Nanobody mutants against the LppX_LprAFG lipoprotein

The target is the LppX_LprAFG lipoprotein from the Terrabacteria group, possibly a single domain of it.

Target sequence: MRAVACLGAALLMACSGSANVDATKTLRDGGTAMGQLKTVSATLKLTKEVISIQGFTLVNAKTSVRLPDDSDTIYTVKQQDVSIGLEVVITSGHVYLHVPFSTFQEVTGDQATAFPNMAKLFDPTTGLPAVIPLGKDPKYVSTDQVGGTDSYQIATSYTADQVRSLLSELDASGPVAARVWVGTSDHLIRKATLDGPFGDGGTEAAVEVAISNFNGAVSITSPTP

Starting nanobody, numbered sequentially rather than by an antibody scheme: EVQLVESGGGVVQPGGSLRLSCAASGFTVSDFLMSWVRQAPGKGPEWVSSIISIGNIRMYADSVKGRFTISRDNSKNTLYLQMNSLRPEDTALYYCAKDNGNDDEFDRSSQGTLVTVSS

Computed backbone of the complex, before any changes:
Amino acid sequence: MRAVACLGAALLMACSGSANVDATKTLRDGGTAMGQLKTVSATLKLTKEVISIQGFTLVNAKTSVRLPDDSDTIYTVKQQDVSIGLEVVITSGHVYLHVPFSTFQEVTGDQATAFPNMAKLFDPTTGLPAVIPLGKDPKYVSTDQVGGTDSYQIATSYTADQVRSLLSELDASGPVAARVWVGTSDHLIRKATLDGPFGDGGTEAAVEVAISNFNGAVSITSPTP
Amino acid sequence: EVQLVESGGGVVQPGGSLRLSCAASGFTVSDFLMSWVRQAPGKGPEWVSSIISIGNIRMYADSVKGRFTISRDNSKNTLYLQMNSLRPEDTALYYCAKDNGNDDEFDRSSQGTLVTVSS
């Protein structure tokens, strides 16, 4: 009187492979975990479509952050067909800029605001920790490996204003589709993609964010003597 | 063909002023990071100043801060260096440079303009 019940249980386990991951809770847990970080590193990469940061065509950015306000960011930007590396160090309320063949120079006033402080991207009240949970109609897609860590892939969308609040240079003319990978155990976000009308005339473009070095060692010090 | 032609150098007394010009052809100066570099007799090249197109950011070596001003005129496709309160140690060959990406070396393709500060 047991053989059919055991077989039925096996079929239910096969059907449970469509797992009911609570996507809304997953995004909320991601925001909470990211909001507790003291240090973090990230890389932003752009696709074929052009997004401008401060008049340059941005190719990628690599940043290390020590919250609340310290960052060391290397921008790869394009002028015509030539890529240039720019490094911006922000620490103790001072902004330092390095361009090719120069020494680091402190910049002040309006010049200091020419580049965003990438630490604000991870601010627990205004950055990714606060914005990620606001995703509209979040859906579980799959469980993936990101950097060797099991992560829930959540599909959702954000308004243009929500994305712009993270970085004003991410200026979409309409809603932005997003994928967010939230660690199954630690809830840390290791990857996100944004697909939206970021280009001139509403041309579609994509941004990939890779996040790592959670509470890891960073060295962000004044680069001038 | 990219060309940079410097002018405005000469002989001045200490405390004097000069304005250097760098006329560019083959590219638009406002699209690039542009720099002034100088080379004193018997010395290696020394970065003097840079201008970044975005936000009109201007950077200066410590030795020239408060005395030199970098600027550009986009209608003339020309970079400038206004040099005030000149000192004998400012004596050098001055040339402008267009950045060519992650180049660790200056790509000097111009003759420069000689500045001599002497009493």

All structures and binding outcomes here are predictions, with no experimental measurements behind them.

The first mutant of the nanobody is D31T/L33W, and predicted binding is about unchanged. L33 rests on target V99 and makes a backbone hydrogen bond to Q79, whereas W33 spreads across target F56, I84, L86, V99 and P100 without that bond. T31 gives up the hydrogen bonds from D31 to target Q79 and Q80, and binder F32 leaves Q80. The added nonpolar contact may simply offset these losses. The starting design remains the parent.

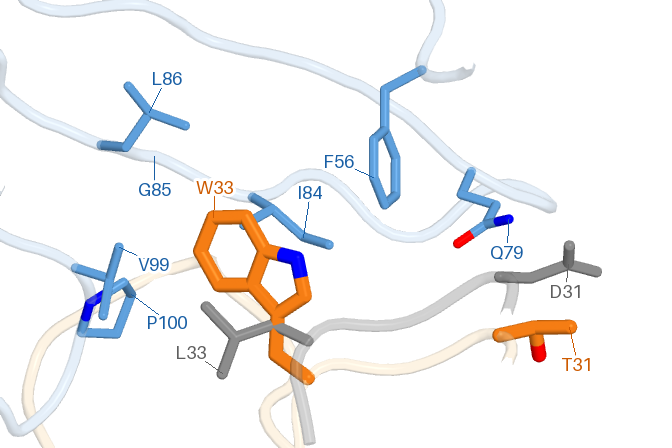
D31T/L33W, with old side chains in gray, new ones in orange, and target residues including F56, Q79, I84, L86 and V99 in blue. Here and below, any dashes link polar atoms that lie close in one sampled model; the description keeps to bonds found in a majority of the models.

With S53R/G101L, predicted affinity falls sharply. In the parent, S53 lies just within reach of target F56 and Q79, and G101 skims target V82, S83 and I84. The mutant cannot be placed reliably on the target, so there are no new contacts to read. One or both sites may lack room for a large side chain, and neither edit is kept.

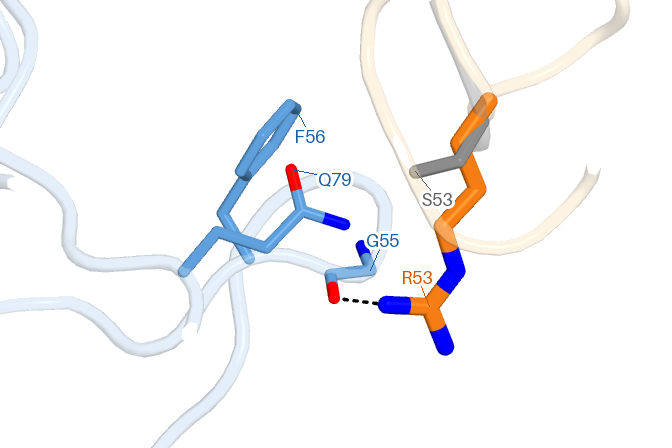
S53R beside target G55, F56 and Q79.

D31L/F32L makes the modelled interaction much stronger. L31 only grazes target Q79, without the aspartate's hydrogen bonds, but position 32 changes partners: F32 leans on target Q80, while L32 settles against F56, Q79 and I84. Elsewhere, binder L33 gains target P100, binder G55 gains a backbone hydrogen bond to target Q54, and binder I52 shifts from target F56 and V99 to L86. The bond from binder K65 to target Q105 is lost.

Leucine, smaller and more flexible than phenylalanine, may fit this largely nonpolar patch better, though its effect cannot be separated from removing the charge at 31. This mutant becomes the parent.

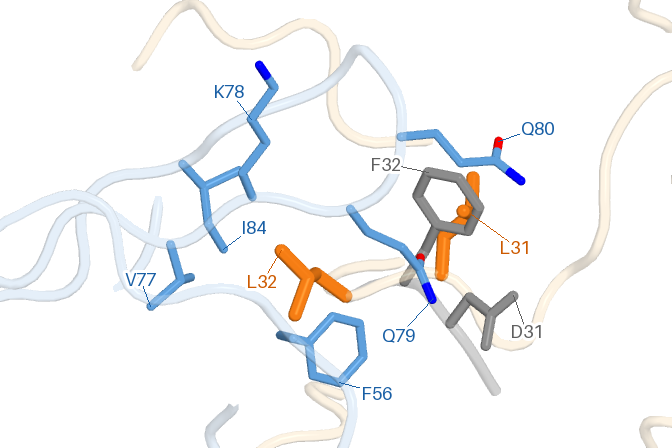
D31L/F32L with target F56, V77, Q79, Q80 and I84.

Next is T28S/I52V, for which computed binding goes up. Neither threonine nor serine at 28 holds a lasting contact with the target. At 52, the shorter valine touches target V99 where isoleucine touches L86. A smaller branched side chain may let the surfaces settle together more easily, but this exchange of hydrophobic partners does not clearly explain the gain. Both edits are carried forward.

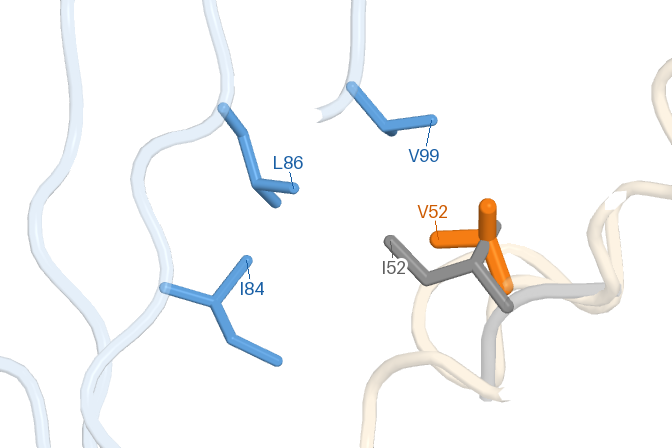
I52V near target I84, L86 and V99.

Predicted binding is weaker for L32E/V52I. The parent's L32 sits against target F56, V77 and I84, with a backbone hydrogen bond to Q79. E32 leaves those nonpolar residues and hydrogen-bonds to target Q79 and Q80. I52 trades target V99 for F56 and L86, and binder S53 loses F56. The polar bonds seem a poor substitute for leucine's packing, although reversing the edit at 52 may also contribute. The parent stays.

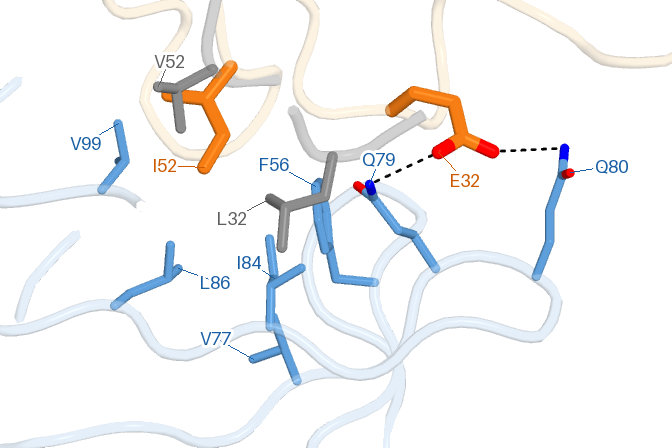
L32E/V52I among target F56, V77, Q79, Q80, I84, L86 and V99.

S30D/N102W is predicted to be harmless, with no clear benefit. S30 brushes target F56 and Q79, and D30 has no consistent partner. N102 makes no stable contact, while W102 reaches target I74, T76 and G85. The larger footprint brings no evident return, perhaps because this surface matters little, and the edits are left behind.

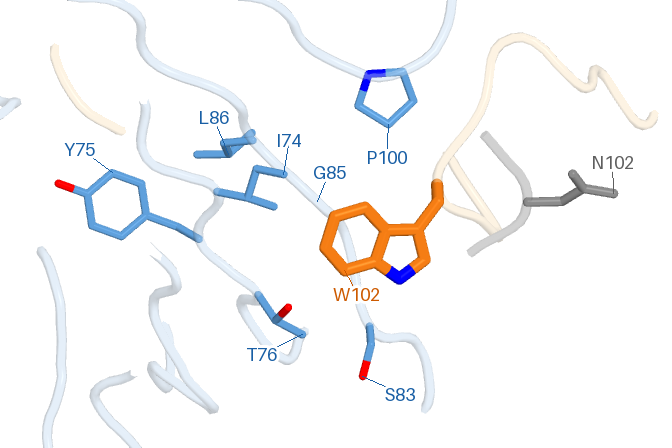
N102W with target I74, T76 and G85, the old binder laid onto the new pose.

N100E/G101N leaves computed binding about where it was. E100 comes lightly against target V82, S83 and I84, where N100 has no regular partner, and both glycine and asparagine at 101 only skim target S83. Such marginal contacts may explain why these polar replacements are tolerated. The parent is unchanged.

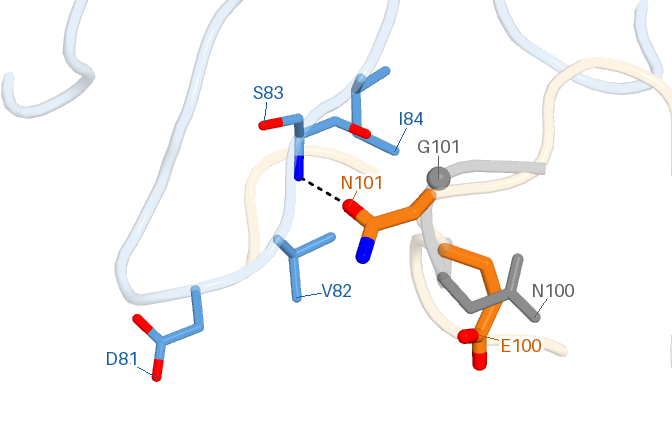
N100E/G101N alongside target D81, V82, S83 and I84.

For L33V/N100E, predicted affinity rises. V33 keeps the same target partners as leucine, I84, V99 and P100, and E100 makes only glancing contact with target P100. Most changes occur elsewhere: binder S28 gains a backbone hydrogen bond to target Q80, binder L31 meets the same glutamine, and binder S35 meets target F101. Binder V52 and D99 lose target V99 and I84, respectively.

The shorter side chain at 33 may let its neighbours draw closer. N100E makes little difference when paired with G101N, which points toward the valine without isolating it. Both edits enter the parent.

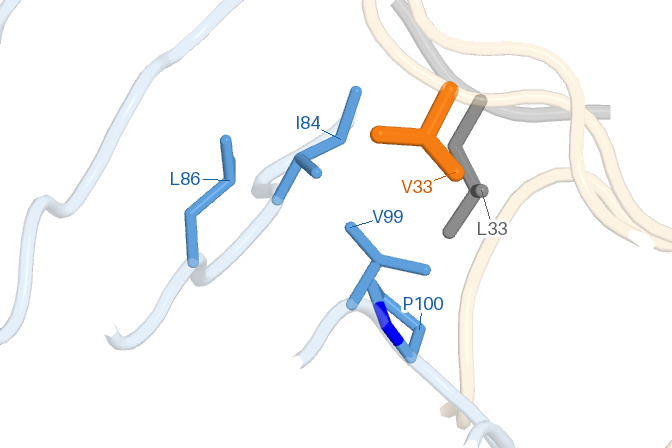
L33V facing target I84, L86, V99 and P100.

L32F/E100T is predicted to be very harmful. L32 now nestles among target V77, I84 and L86. F32 keeps the backbone hydrogen bond to target Q79 but exchanges that cluster for V82, and T100 loses the faint contact with target P100. Binder L31 gains a backbone bond to target Q79, yet binder S28 loses its bond to Q80, and binder S35 and A97 come away from target F101. The rigid ring probably fits poorly where leucine sits, disturbing the wider interface. The mutant is dropped.

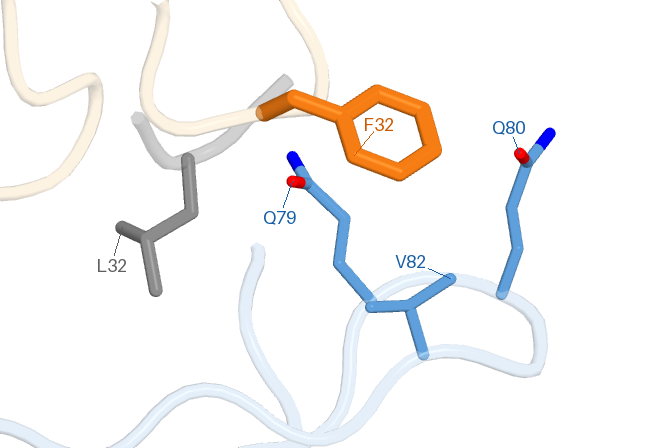
L32F with target Q79, Q80 and V82, the old binder superimposed on the new pose.

Computed binding goes down steeply with V33K/E100Q. K33 retains target V99 and hydrogen-bonds to the backbone of P100, but lacks valine's packing against I84 and P100. Q100 rests on target V82. Binder V52 and I54 pick up contacts, while binder S28, L32 and S35 lose target Q80, L86 and F101, respectively. A long, charged side chain is likely costly on this hydrophobic surface, even with a hydrogen bond to compensate. The parent is retained.

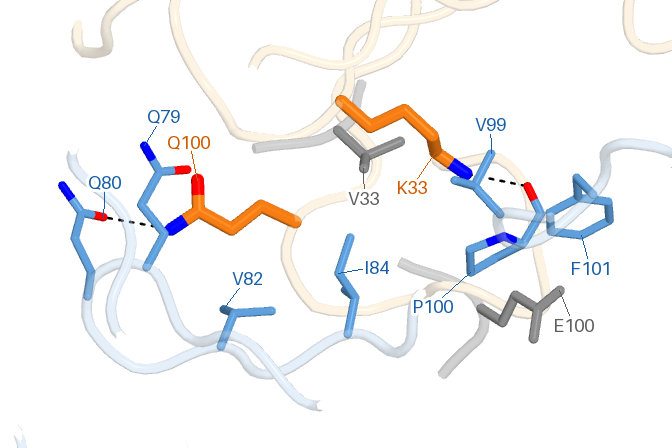
V33K/E100Q with target Q80, V82, I84, V99, P100 and F101.

S30D/N102W, now made on the current parent, leaves the modelled interaction about as strong as before. Serine and aspartate at 30 both make a backbone hydrogen bond to target Q79. Unlike the unengaged N102, W102 covers target I74, G85 to E87 and H98 to P100, and bonds to the backbone of Y75. Binder L31, V52 and D99 also gain contacts, but binder L32 loses target V77, and binder S35 and A97 lose target F101. The new patch may come at the expense of the existing fit. Neither edit is adopted.

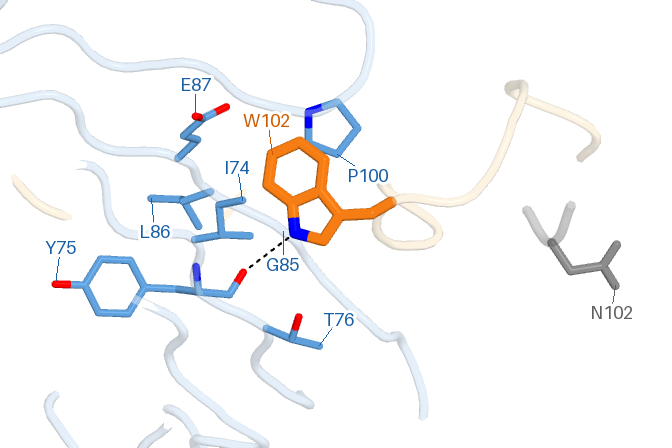
N102W with target I74, Y75, G85, L86, E87 and P100, the old binder laid onto the new pose.

With S28G/L32W, predicted binding is much weaker. G28 preserves the backbone hydrogen bond to target Q80. W32 keeps all of leucine's target partners and adds F56, and the only loss elsewhere is between binder S35 and target F101. The contacts do not explain so large a fall. Strain from the bulky indole or extra loop flexibility from glycine are possibilities. The parent stands.

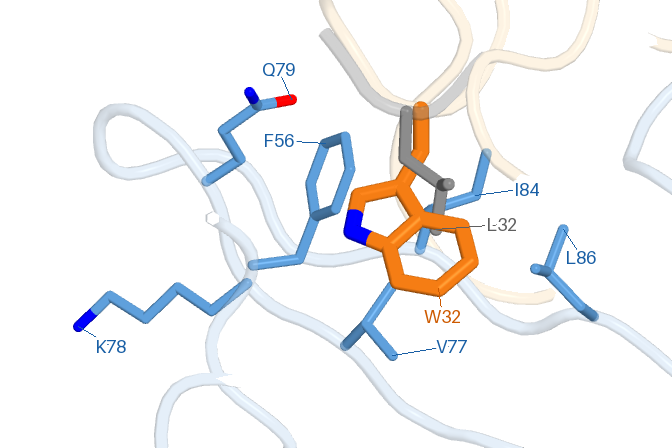
L32W amid target F56, V77, Q79, I84 and L86.

Predicted affinity falls for L31E/E100T. L31 lies along target Q79 and Q80, while E31 scarcely reaches Q79. Position 100 stays marginal, with threonine brushing target V82. Binder D99 regains target I84, but the backbone hydrogen bonds from binder S28 and L32 to target Q80 and Q79 disappear. Leucine at 31 may help seat the loop so that these bonds can form, though E100T could share the blame. The edits are discarded.

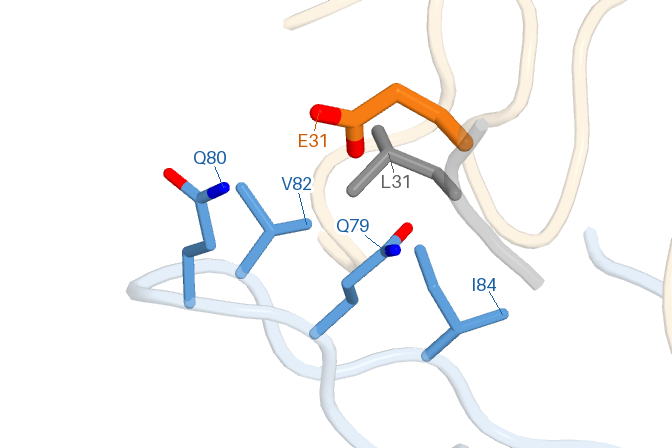
L31E next to target Q79, Q80, V82 and I84.

L32G/I57L makes the modelled interaction far weaker. G32 still bonds through its backbone to target Q79, but has no side chain to offer V77, I84 and L86. I57 spans target L97, V107, Q111 and F115, of which L57 keeps only Q111. Binder S28 and G55 also lose backbone bonds, while binder L31 and S53 find new contacts. Both edits strip away hydrophobic packing, so either could drive the fall, and the change at 57 suggests that branching matters even at equal size. The parent is kept.

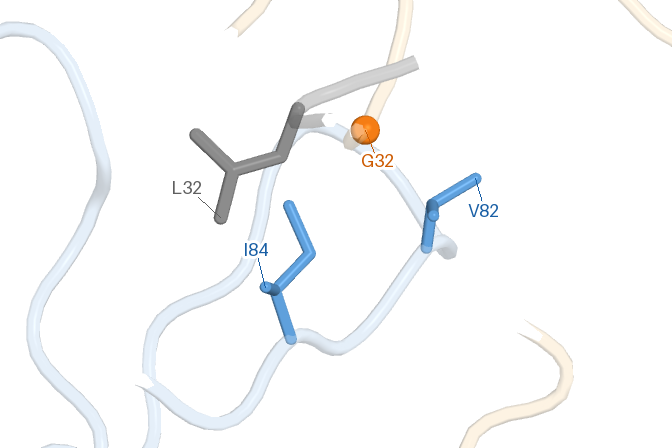
L32G with target V82 and I84, the old binder overlaid on the new pose.

For V33L/K98L, computed binding goes down by a large margin. L33 touches target I84, V99 and P100 just as valine does, while L98 loses the lysine's contact with target V82. Binder D99, E100 and D104 gain contacts, but binder S28 and L31 let go of target Q80, and binder L32 loses target L86. The Q80 contacts that arrive with V33 thus vanish with its reversal, consistent with leucine holding the loop slightly away. K98L may add its own cost, and neither edit is carried forward.

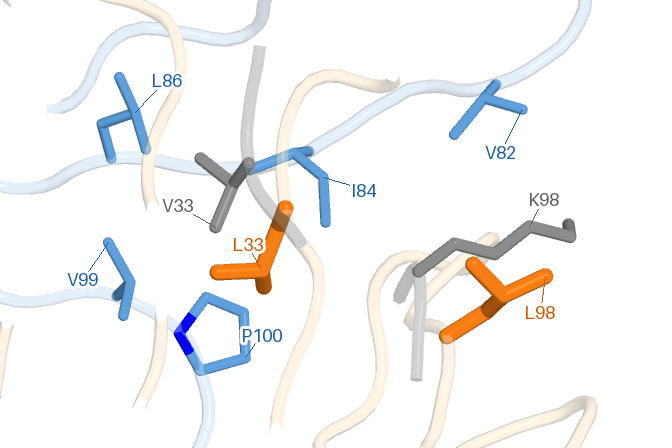
V33L/K98L with target V82, I84, L86, V99 and P100.

V33T/I57S is predicted to be severely harmful. No dependable bound arrangement emerges, so only the old contacts offer clues. Threonine puts a hydroxyl in place of a methyl where V33 meets target I84, V99 and P100. Serine removes most of the side chain with which I57 reaches target L97, V107, Q111 and F115. Both sites plausibly need nonpolar groups, although their separate effects are unknown. The parent stays as it is.

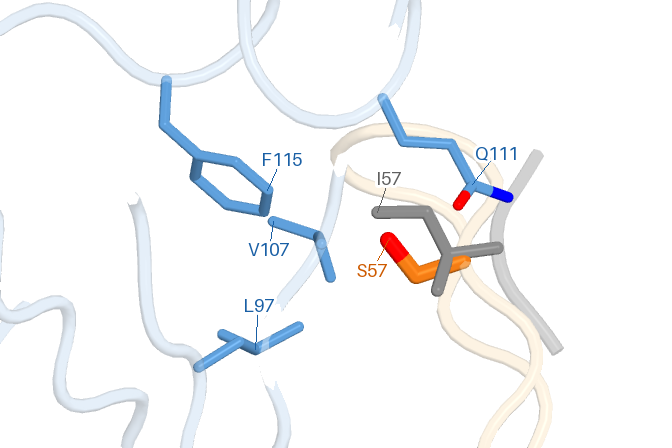
I57S near target L97, V107, Q111 and F115.

With S35V/K98Y, predicted binding is weaker. V35 contacts target F101 as serine does, but binder A97 loses its hold on that ring. Y98 gives up target V82, while binder V52 and D99 regain target V99 and I84. Both replacements tried at 98 lose V82, suggesting a use for lysine's long, flexible chain, though crowding by valine at 35 could also contribute. The mutant is set aside.

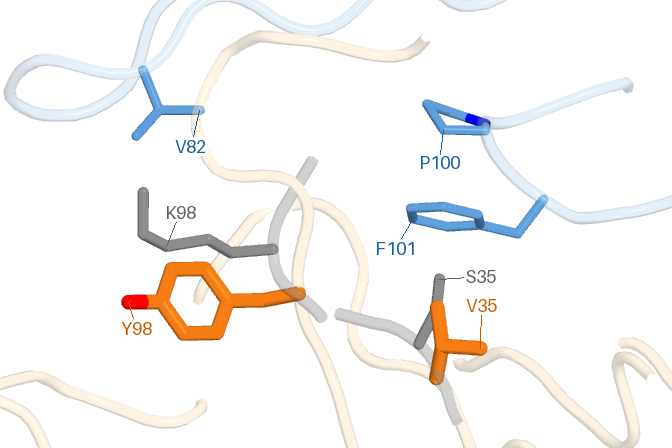
S35V/K98Y with target V82, P100 and F101.

The best design overall is T28S/D31L/F32L/L33V/I52V/N100E. Its predicted binding is much stronger than that of the starting nanobody, and its interface is modelled with confidence.

Final sequence: EVQLVESGGGVVQPGGSLRLSCAASGFSVSLLVMSWVRQAPGKGPEWVSSIVSIGNIRMYADSVKGRFTISRDNSKNTLYLQMNSLRPEDTALYYCAKDEGNDDEFDRSSQGTLVTVSS

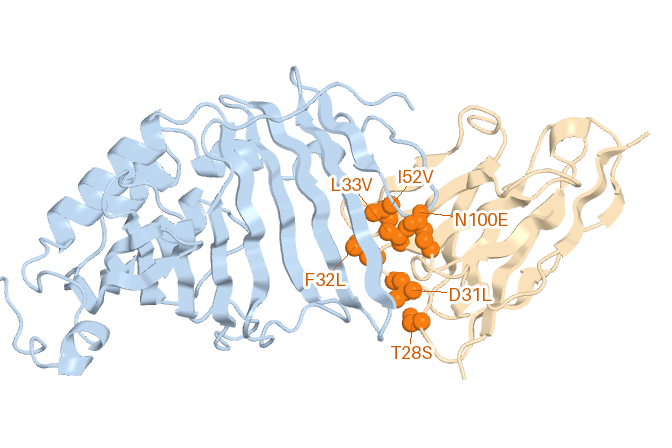
The whole final complex, with the target in pale blue, the binder in pale orange and side chains that differ from the start as orange spheres.

For this target, the predictions favor compact aliphatic side chains that match its hydrophobic surface. Binder L32 fits against target V77, I84 and L86, binder V33 against target I84, V99 and P100, and binder I57 against target L97, V107, Q111 and F115, with binder I54 and M59 extending that patch. Target Q79 and Q80 are held by binder L31 and by backbone hydrogen bonds from binder S28, S30 and L32, while binder G55 and N56 bond to target Q111. Target F101 is surrounded by binder S35, V37, W47, A97 and F106, and binder K98 covers target V82. Binder V52 and E100 accompany predicted gains but have no clear contact role.

The predictions argue against charge, glycine or aromatic bulk at binder position 32, polar side chains at 33 and 57, an acidic residue at 31, and replacing K98, with the caution that every edit was tested as part of a pair. Extra contact from tryptophan at 33 or 102 brings no clear predicted benefit. What the models favor is a close nonpolar fit that leaves the backbone hydrogen bonds and the packing around target F101 intact.